# Substitutions in a minibinder against ribosomal protein bL21

The target was large ribosomal subunit protein bL21.

Target sequence: MSYAIVQISGKQYKVSEGDKITVARLEAEEGETVKITDVLLASNGTDVKIGEPLVAGAEVSIRITEHNRAPKIRVAKFKSKSKYRKVNGHKQLQTLVEVIKIKA

Starting binder sequence: SEEEEEIEEFAELLVRKYPKEPDRVLRILENYFERSEGDEEQQELYREILEAFRRQADRRARRRREEE

Folding the sequences together gives this model.
Amino acid sequence: MSYAIVQISGKQYKVSEGDKITVARLEAEEGETVKITDVLLASNGTDVKIGEPLVAGAEVSIRITEHNRAPKIRVAKFKSKSKYRKVNGHKQLQTLVEVIKIKA
Amino acid sequence: SEEEEEIEEFAELLVRKYPKEPDRVLRILENYFERSEGDEEQQELYREILEAFRRQADRRARRRREEE
Repeated sequence: MSYAIVQISGKQYKVSEGDKITVARLEAEEGETVKITDVLLASNGTDVKIGEPLVAGAEVSIRITEHNRAPKIRVAKFKSKSKYRKVNGHKQLQTLVEVIKIKA
Repeated sequence: SEEEEEIEEFAELLVRKYPKEPDRVLRILENYFERSEGDEEQQELYREILEAFRRQADRRARRRREEE
């Protein structure tokens, strides 16, 4: 089974072919296929590669499903701050993608 | 789970490919995740990968001693 860790906007994501995952916002349009070349490590079940820092020649193809906002983070930041109740979940723009193919 | 199995399989292959460099591989993995701004899920992924690699490296080292 194919497996990779990719870096997108400074964050790392574990992906396998067929996964649907949420990643940092990508600029591509919904329905578009994007190839991610920032692959930190990859495996195809019989061989494994680890990058220094990137795995040369590796790519992960993803399809953009939708763009959305991160779920609100319900940080229990305070024990007693009622006036501080502006729960400031950090809203991060996110993109839901489907992992089509991992080439390593 | 399937995810744990994938991570363990990856770690096993990685140890097999770099049998004499376990500390170097650990350093590379740590560098990937030390720079991460990741949330708890990403931190757990990092930890799971490191632990799996360490387990597989220990198993290989033990086997080598037994073969001697």

All structures and binding outcomes below were computational predictions, not experimental measurements.

## Binder helices 1 and 2 and their connecting loop

The first candidate carried Y18M, in the loop after binder helix 1, where the tyrosine lay against target I50. It was computed to be unfavorable relative to the starting design, which remained the reference, meaning the best design so far. The variant could not be placed reliably on the target. A flexible methionine may have supported this loop less well than a rigid aromatic ring.

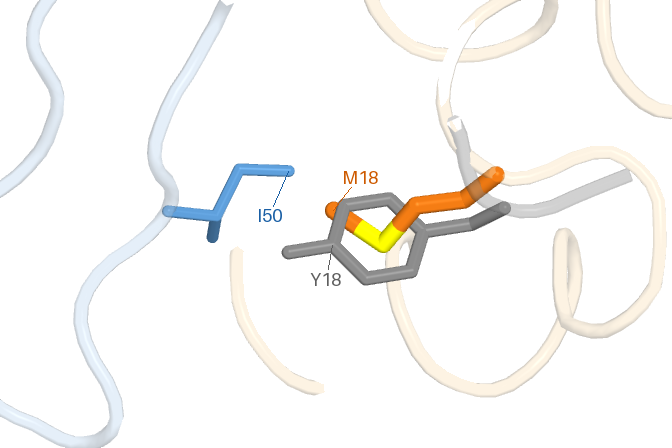
Binder substitution Y18M beside target I50, with the old side chain in gray, the new one in orange and the target residue in blue. The close-ups each come from a single predicted structure, whose polar contacts are dashed; a bond that most other predictions lack is treated as absent in the text.

E34R reversed a charge in helix 2, at a glutamate with no persistent target contact. The candidate came out ahead in the prediction and became the reference. The arginine made no lasting contact either, but binder F10 and V25 now reached target I50, and binder L45 reached target I5. Binder L29 and Y32 left target I50, and binder E3 left target K14. The benefit was probably indirect, perhaps a change in how the helices settled together.

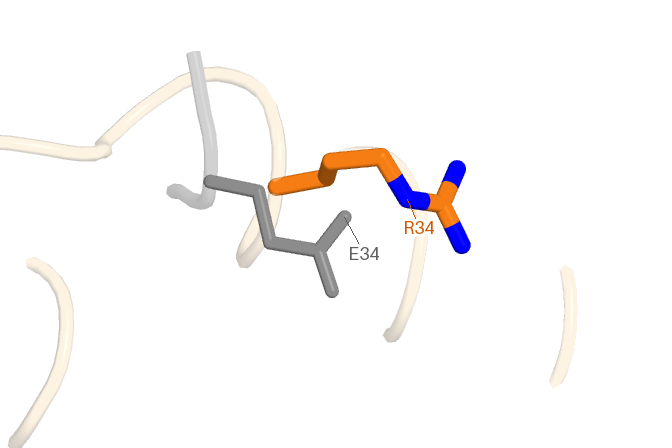
Binder substitution E34R, with no target residue near enough to be drawn.

On the E34R background, E6S shortened a helix 1 glutamate that rested against target Y3 and formed a salt bridge with target K14. The calculation strongly disfavored it, and no dependable bound arrangement emerged. Serine is small, uncharged and a relatively poor helix former, any of which might have contributed.

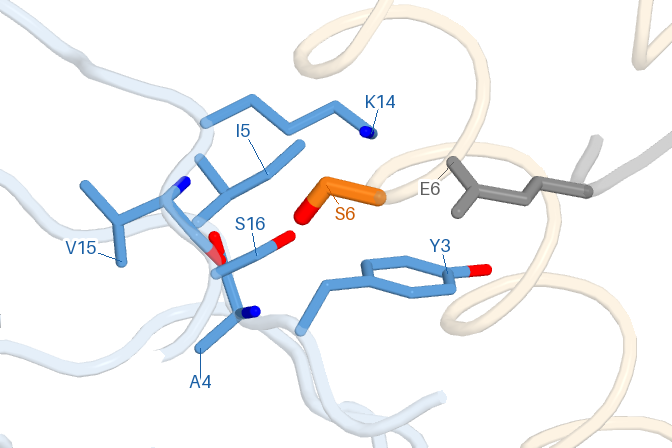
Binder substitution E6S, overlaid on the reference pose, with target Y3, K14 and neighboring residues.

V25N/R35L altered helix 2, where the valine touched target I50 and the arginine touched target P53. The pair was expected to hurt binding and was dropped. The binder's position became uncertain. A polar asparagine next to the hydrophobic target I50 was a plausible cause, but neither substitution was tested alone.

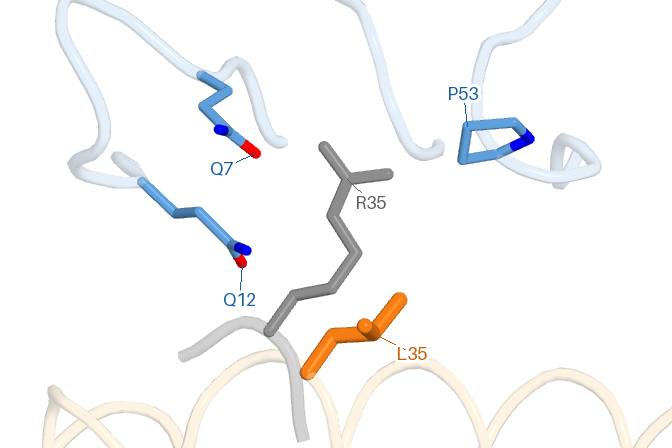
Binder substitution R35L, overlaid on the reference pose, with target Q7, Q12 and P53.

Y18F removed only the hydroxyl from the loop tyrosine adjoining target I50. This candidate came out behind in the prediction. Phenylalanine still met target I50, whereas binder F10 and V25 no longer did. The ring alone was apparently insufficient, and the hydroxyl may have helped to position the surrounding binder structure.

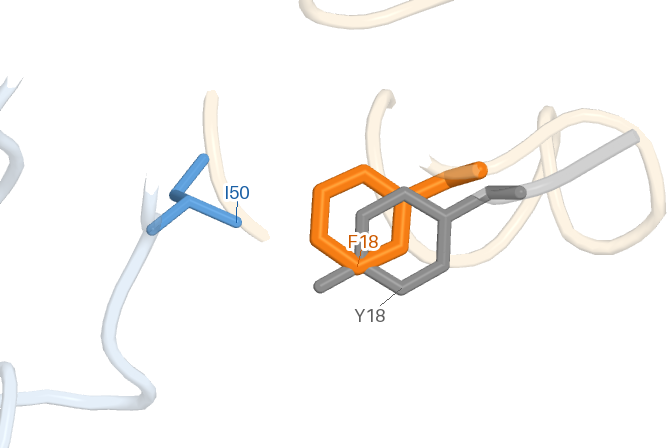
Binder substitution Y18F next to target I50.

Y18E exchanged the same tyrosine, with its contact to target I50, for an acidic residue. It was computed to be highly unfavorable, and the complex could not be modelled with confidence. A charge beside a hydrophobic side chain would be costly to shield from water, which may explain why glutamate fared worse than methionine or phenylalanine.

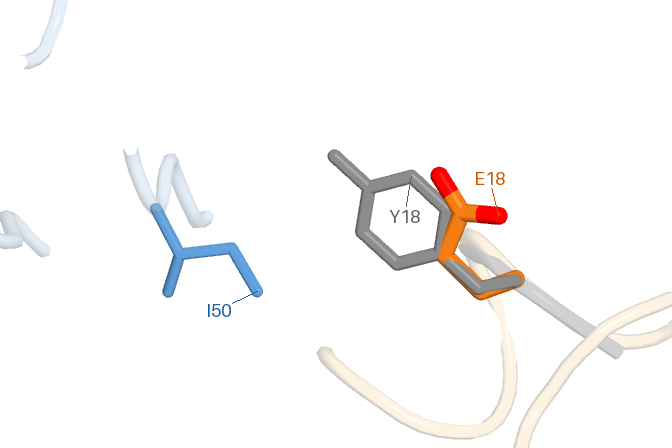
Binder substitution Y18E, superimposed on the reference pose, with target I50.

E6K placed a positive charge where the glutamate had met target Y3 and K14. The prediction was essentially unchanged, and the reference was kept. The lysine lay against target M1, while binder E3 took up a salt bridge with target K14. At target I50, binder L29 and Y32 replaced F10 and V25. Compensation by binder E3 may have made the original charge pair dispensable.

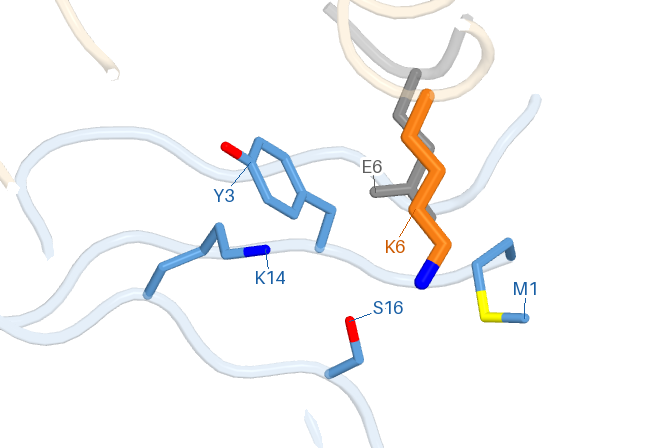
Binder substitution E6K with target M1, Y3, K14 and S16.

## Binder helix 3 and the target's N-terminal strands

Q42V introduced a small, branched hydrophobic residue into helix 3, where the glutamine had touched target Q12. It was strongly favored by the calculation and was carried forward with E34R. The valine kept that contact and also reached target I5 and Y13. Binder Y32 regained target I50 and formed a hydrogen bond to the backbone of target P53, and binder D39 met target K11, although binder Y46 stopped resting against target Q12. A compact nonpolar group probably fitted this strand surface better than a flexible amide that needs hydrogen-bond partners.

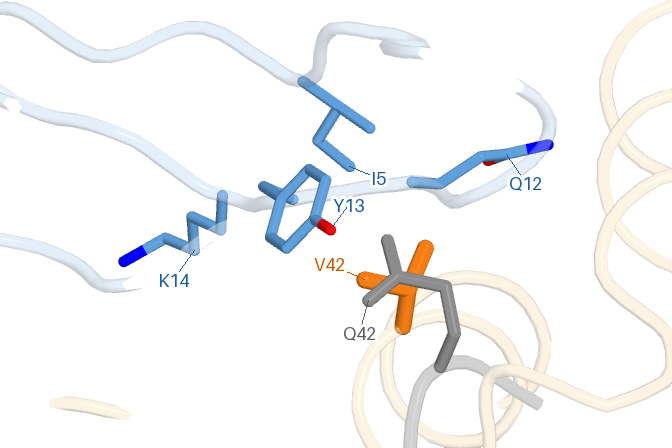
Binder substitution Q42V with target I5, Q12, Y13 and K14.

E40P/L45I also lay in helix 3. The glutamate had no stable target contact, and the leucine touched target I5 and K14. Together the substitutions were computed to be favorable, and both entered the reference. Proline made no lasting contact, isoleucine retained only target K14, and binder Y18 lost its contact with target I50, so the contacts did not explain the gain. Proline may have suited the start of the helix, but its effect could not be separated from that of isoleucine.

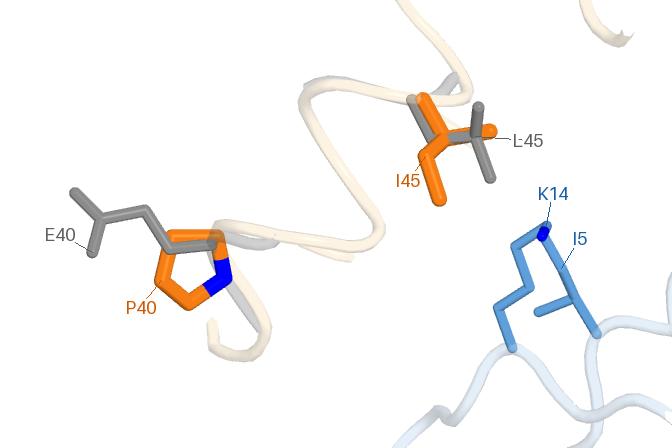
Binder substitutions L45I and E40P with target I5 and K14.

## Binder helix 1 and the loop before helix 3

L13R replaced a helix 1 leucine that sat against target T46 and V48. The candidate came out level with the reference in the prediction and was not adopted. Arginine preserved those contacts and added hydrogen bonds to the backbone of target G45 and T46. Its aliphatic stem probably stood in for leucine, while the new bonds may only have repaid the cost of ordering and desolvating a long, charged side chain.

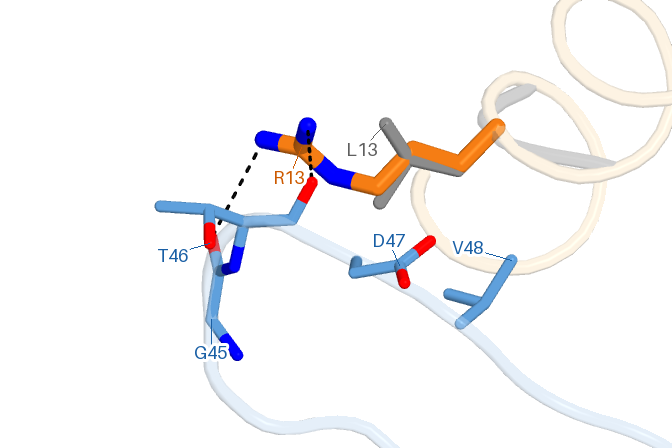
Binder substitution L13R with target G45, T46, D47 and V48.

L13Y put an aromatic ring in place of the same leucine, next to target T46 and V48. It was expected to hurt binding considerably, and no reliable placement was found. Since arginine had been tolerated, the difficulty was more likely the ring's breadth and rigidity than its length.

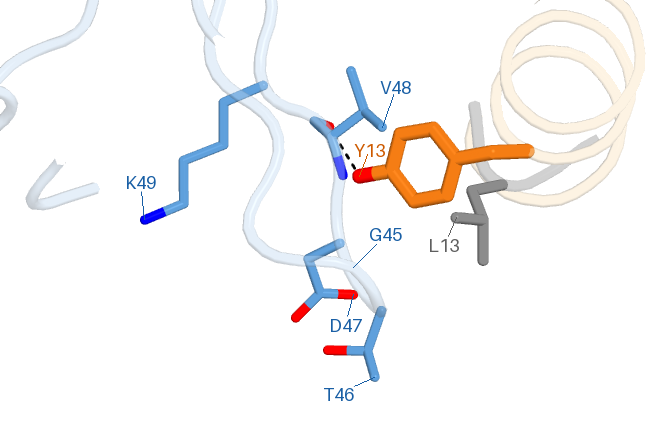
Binder substitution L13Y with target residues G45 through K49.

D39F changed the loop before helix 3, where the aspartate touched target K11 and Q12 and hydrogen-bonded to the backbone of the latter. The calculation disfavored the substitution. Phenylalanine stayed against target K11 but lost the interactions with target Q12. Added nonpolar surface apparently did not make up for the backbone hydrogen bond.

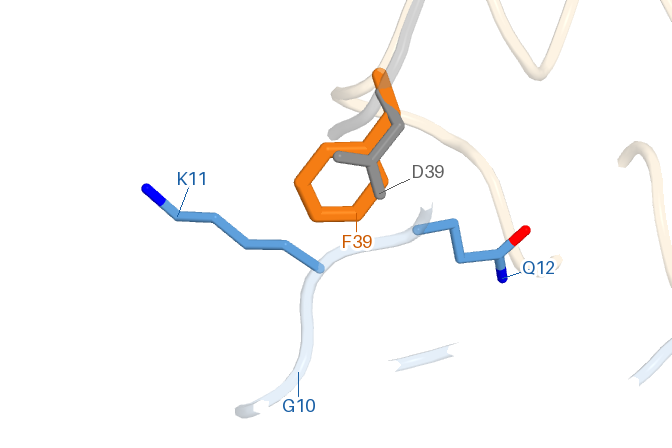
Binder substitution D39F with target G10, K11 and Q12.

L13T/V42G reduced both the leucine adjoining target T46 and V48 and the valine covering target I5, Q12 and Y13. This candidate came out far behind in the prediction. Threonine met target D47 and V48, while glycine only grazed target Q12. Binder S36 and Y46 settled against target Q12 in place of binder D39, and binder I45 lost target K14. Removing the valine side chain, and perhaps loosening helix 3, was a likely cause, although a cost from threonine could not be excluded.

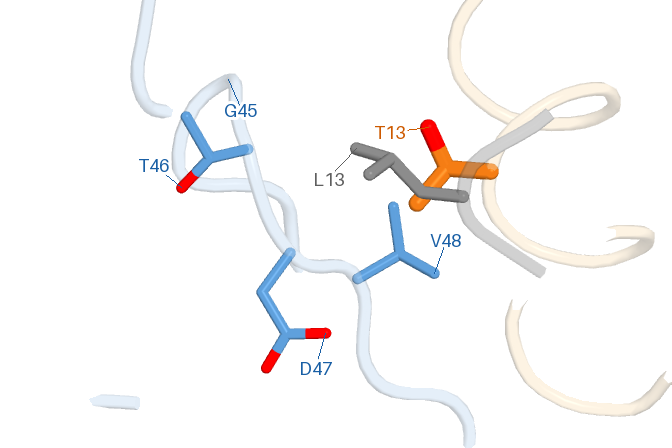
Binder substitution L13T with target G45, T46, D47 and V48.

K17L replaced a helix 1 lysine that formed a salt bridge with target D47 and a hydrogen bond to the backbone of target V48. It was computed to be very unfavorable, leaving the binding mode unresolved. A leucine side chain can supply neither interaction, which suggested that the lysine's amino group helped to anchor this end of the helix.

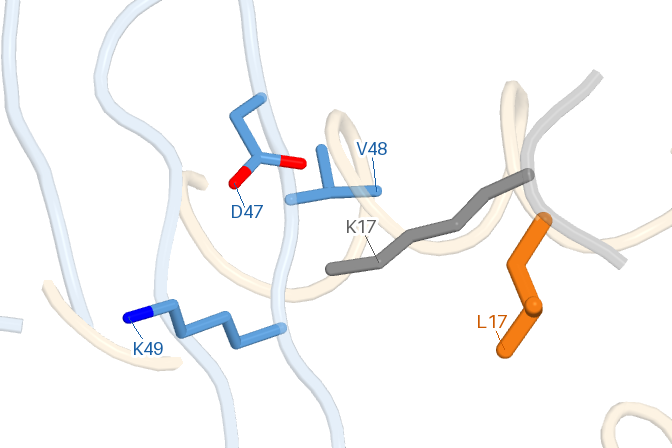
Binder substitution K17L, overlaid on the reference pose, with target D47, V48 and K49.

D39P again changed the loop aspartate that engaged target K11 and Q12. The calculation disfavored it by a wide margin. Proline made only marginal contact with target Q12. Binder Y32 and R35 no longer rested on target P53, and binder V42 lost target Y13, although binder E6 gained a backbone hydrogen bond with target Y3. Like phenylalanine, proline lacked the aspartate's hydrogen bond, and its constrained backbone may also have disturbed the flanking helices.

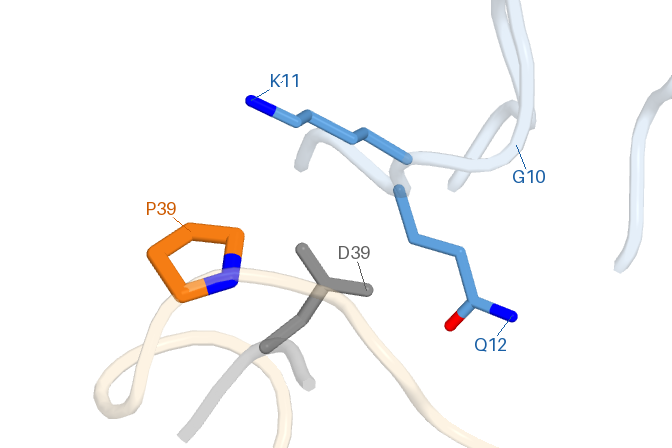
Binder substitution D39P with target G10, K11 and Q12.

## Binder helices 1 and 3 across the target's strands

E6D shortened the glutamate contacting target Y3 and K14 while preserving its charge. It was computed to be about neutral, and the reference stood. Aspartate remained against target Y3 and formed a backbone hydrogen bond with it, but the salt bridge was absent. As with lysine at this position, other interactions seemed able to replace that bridge.

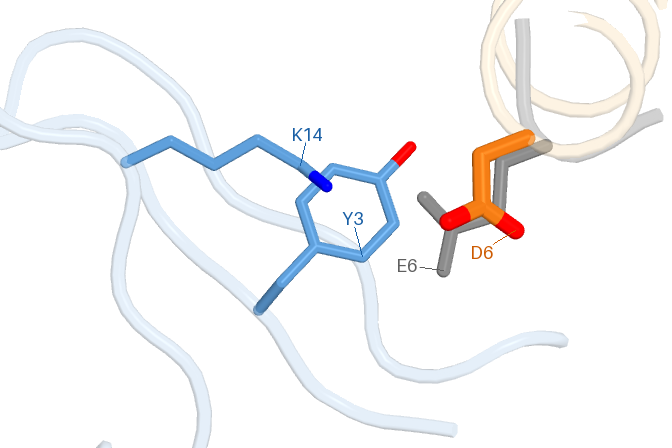
Binder substitution E6D with target Y3 and K14.

L14E introduced a charge at a helix 1 leucine nestled against target V48 and I50. The candidate fell far behind in the prediction. Glutamate found no consistent partner on the target, and the binder shifted. Binder F10 lost target Y3 and L41, and the salt bridge to target K14 passed from binder E3's neighbor on the helix, E6, to E3 itself. Binder E6 instead hydrogen-bonded to target S43, and binder L29 reached target I50. The hydrophobic patch probably could not accommodate a carboxylate.

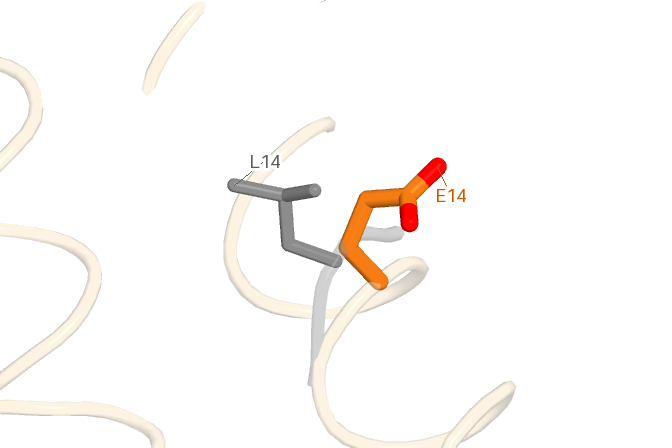
Binder substitution L14E, with the reference binder overlaid on the variant's pose and no target residue near enough to be drawn.

E6S/I45V trimmed the glutamate that met target Y3 and K14 and the isoleucine that also touched target K14. The combination was expected to hurt binding. Valine maintained its contact, whereas serine only brushed target Y3 and formed no salt bridge. The earlier result for E6S alone pointed to serine as the likelier cause, though the background differed and I45V was never isolated.

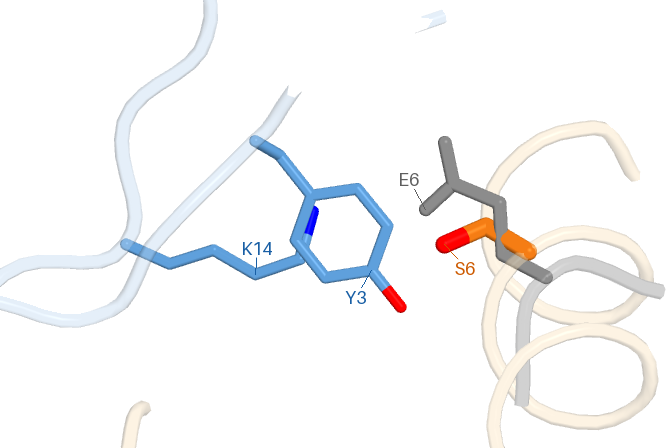
Binder substitution E6S with target Y3 and K14.

L14V/Y46H altered the leucine against target V48 and I50, together with a helix 3 tyrosine that lay on target I5 and L41 and hydrogen-bonded to target Q12. The pair was strongly disfavored by the calculation, and no trustworthy complex was obtained. Both substitutions reduced the nonpolar surface available to hydrophobic target residues, so either or both could have been responsible.

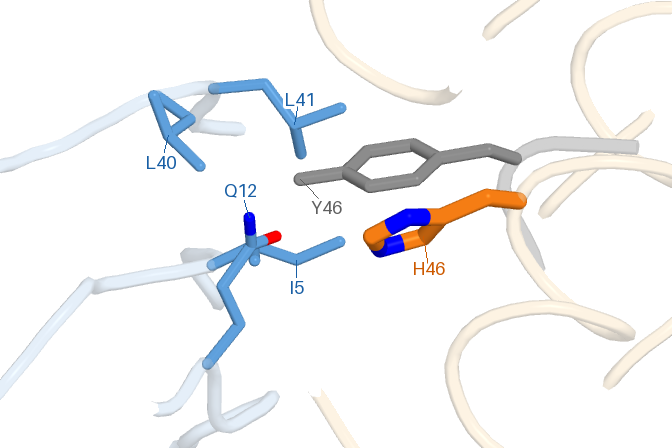
Binder substitution Y46H, superimposed on the reference pose, with target I5, Q12, L40 and L41.

## The interface as a whole

The best design carried E34R/E40P/Q42V/L45I. It came out far ahead of the starting design in the prediction, and its interface was modelled with confidence.

Final binder sequence: SEEEEEIEEFAELLVRKYPKEPDRVLRILENYFRRSEGDPEVQEIYREILEAFRRQADRRARRRREEE

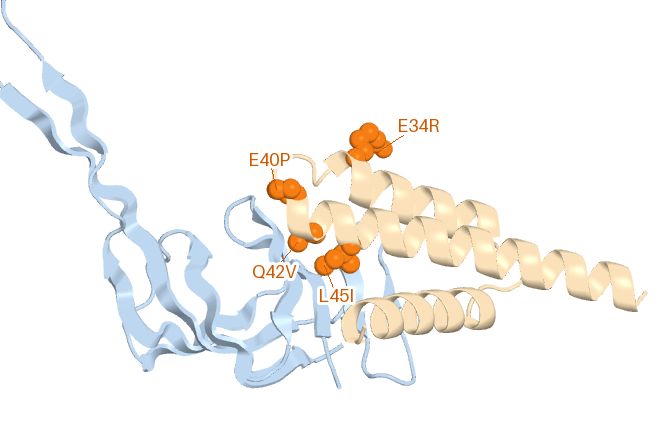
The final complex, with the target in pale blue, the binder in pale orange and the side chains that differ from the start as orange spheres.

The predictions favored a binder that covered the hydrophobic target residues L41, V48 and I50, using F10, L13 and L14 from helix 1 and V25, I28 and Y32 from helix 2. Binder V42 and Y46 extended this cover to target I5, with binder I45 against target K14. A compact hydrophobic residue at binder position 42 gave the clearest gain. Arginine at position 34 was favored without a steady contact, while P40 and I45 were supported only as a pair.

Around this center, the predictions favored polar side chains able to reach the target backbone: binder K17 at target V48, with a salt bridge to target D47, and binder D39 at target Q12. Binder Y32 also bonded to the target backbone, and binder R24 paired with target E52, but neither was varied. Binder position 6 accepted glutamate, aspartate or lysine, position 13 accepted leucine or arginine, and position 18 did best with tyrosine, even though its target contact later disappeared.

The calculations argued against glutamate at binder positions 14 and 18 near target I50, tyrosine at 13, serine at 6, and nonpolar replacements for K17 or D39. Shrinking binder L14, V42 or Y46 also appeared unfavorable, although that evidence came only from paired substitutions.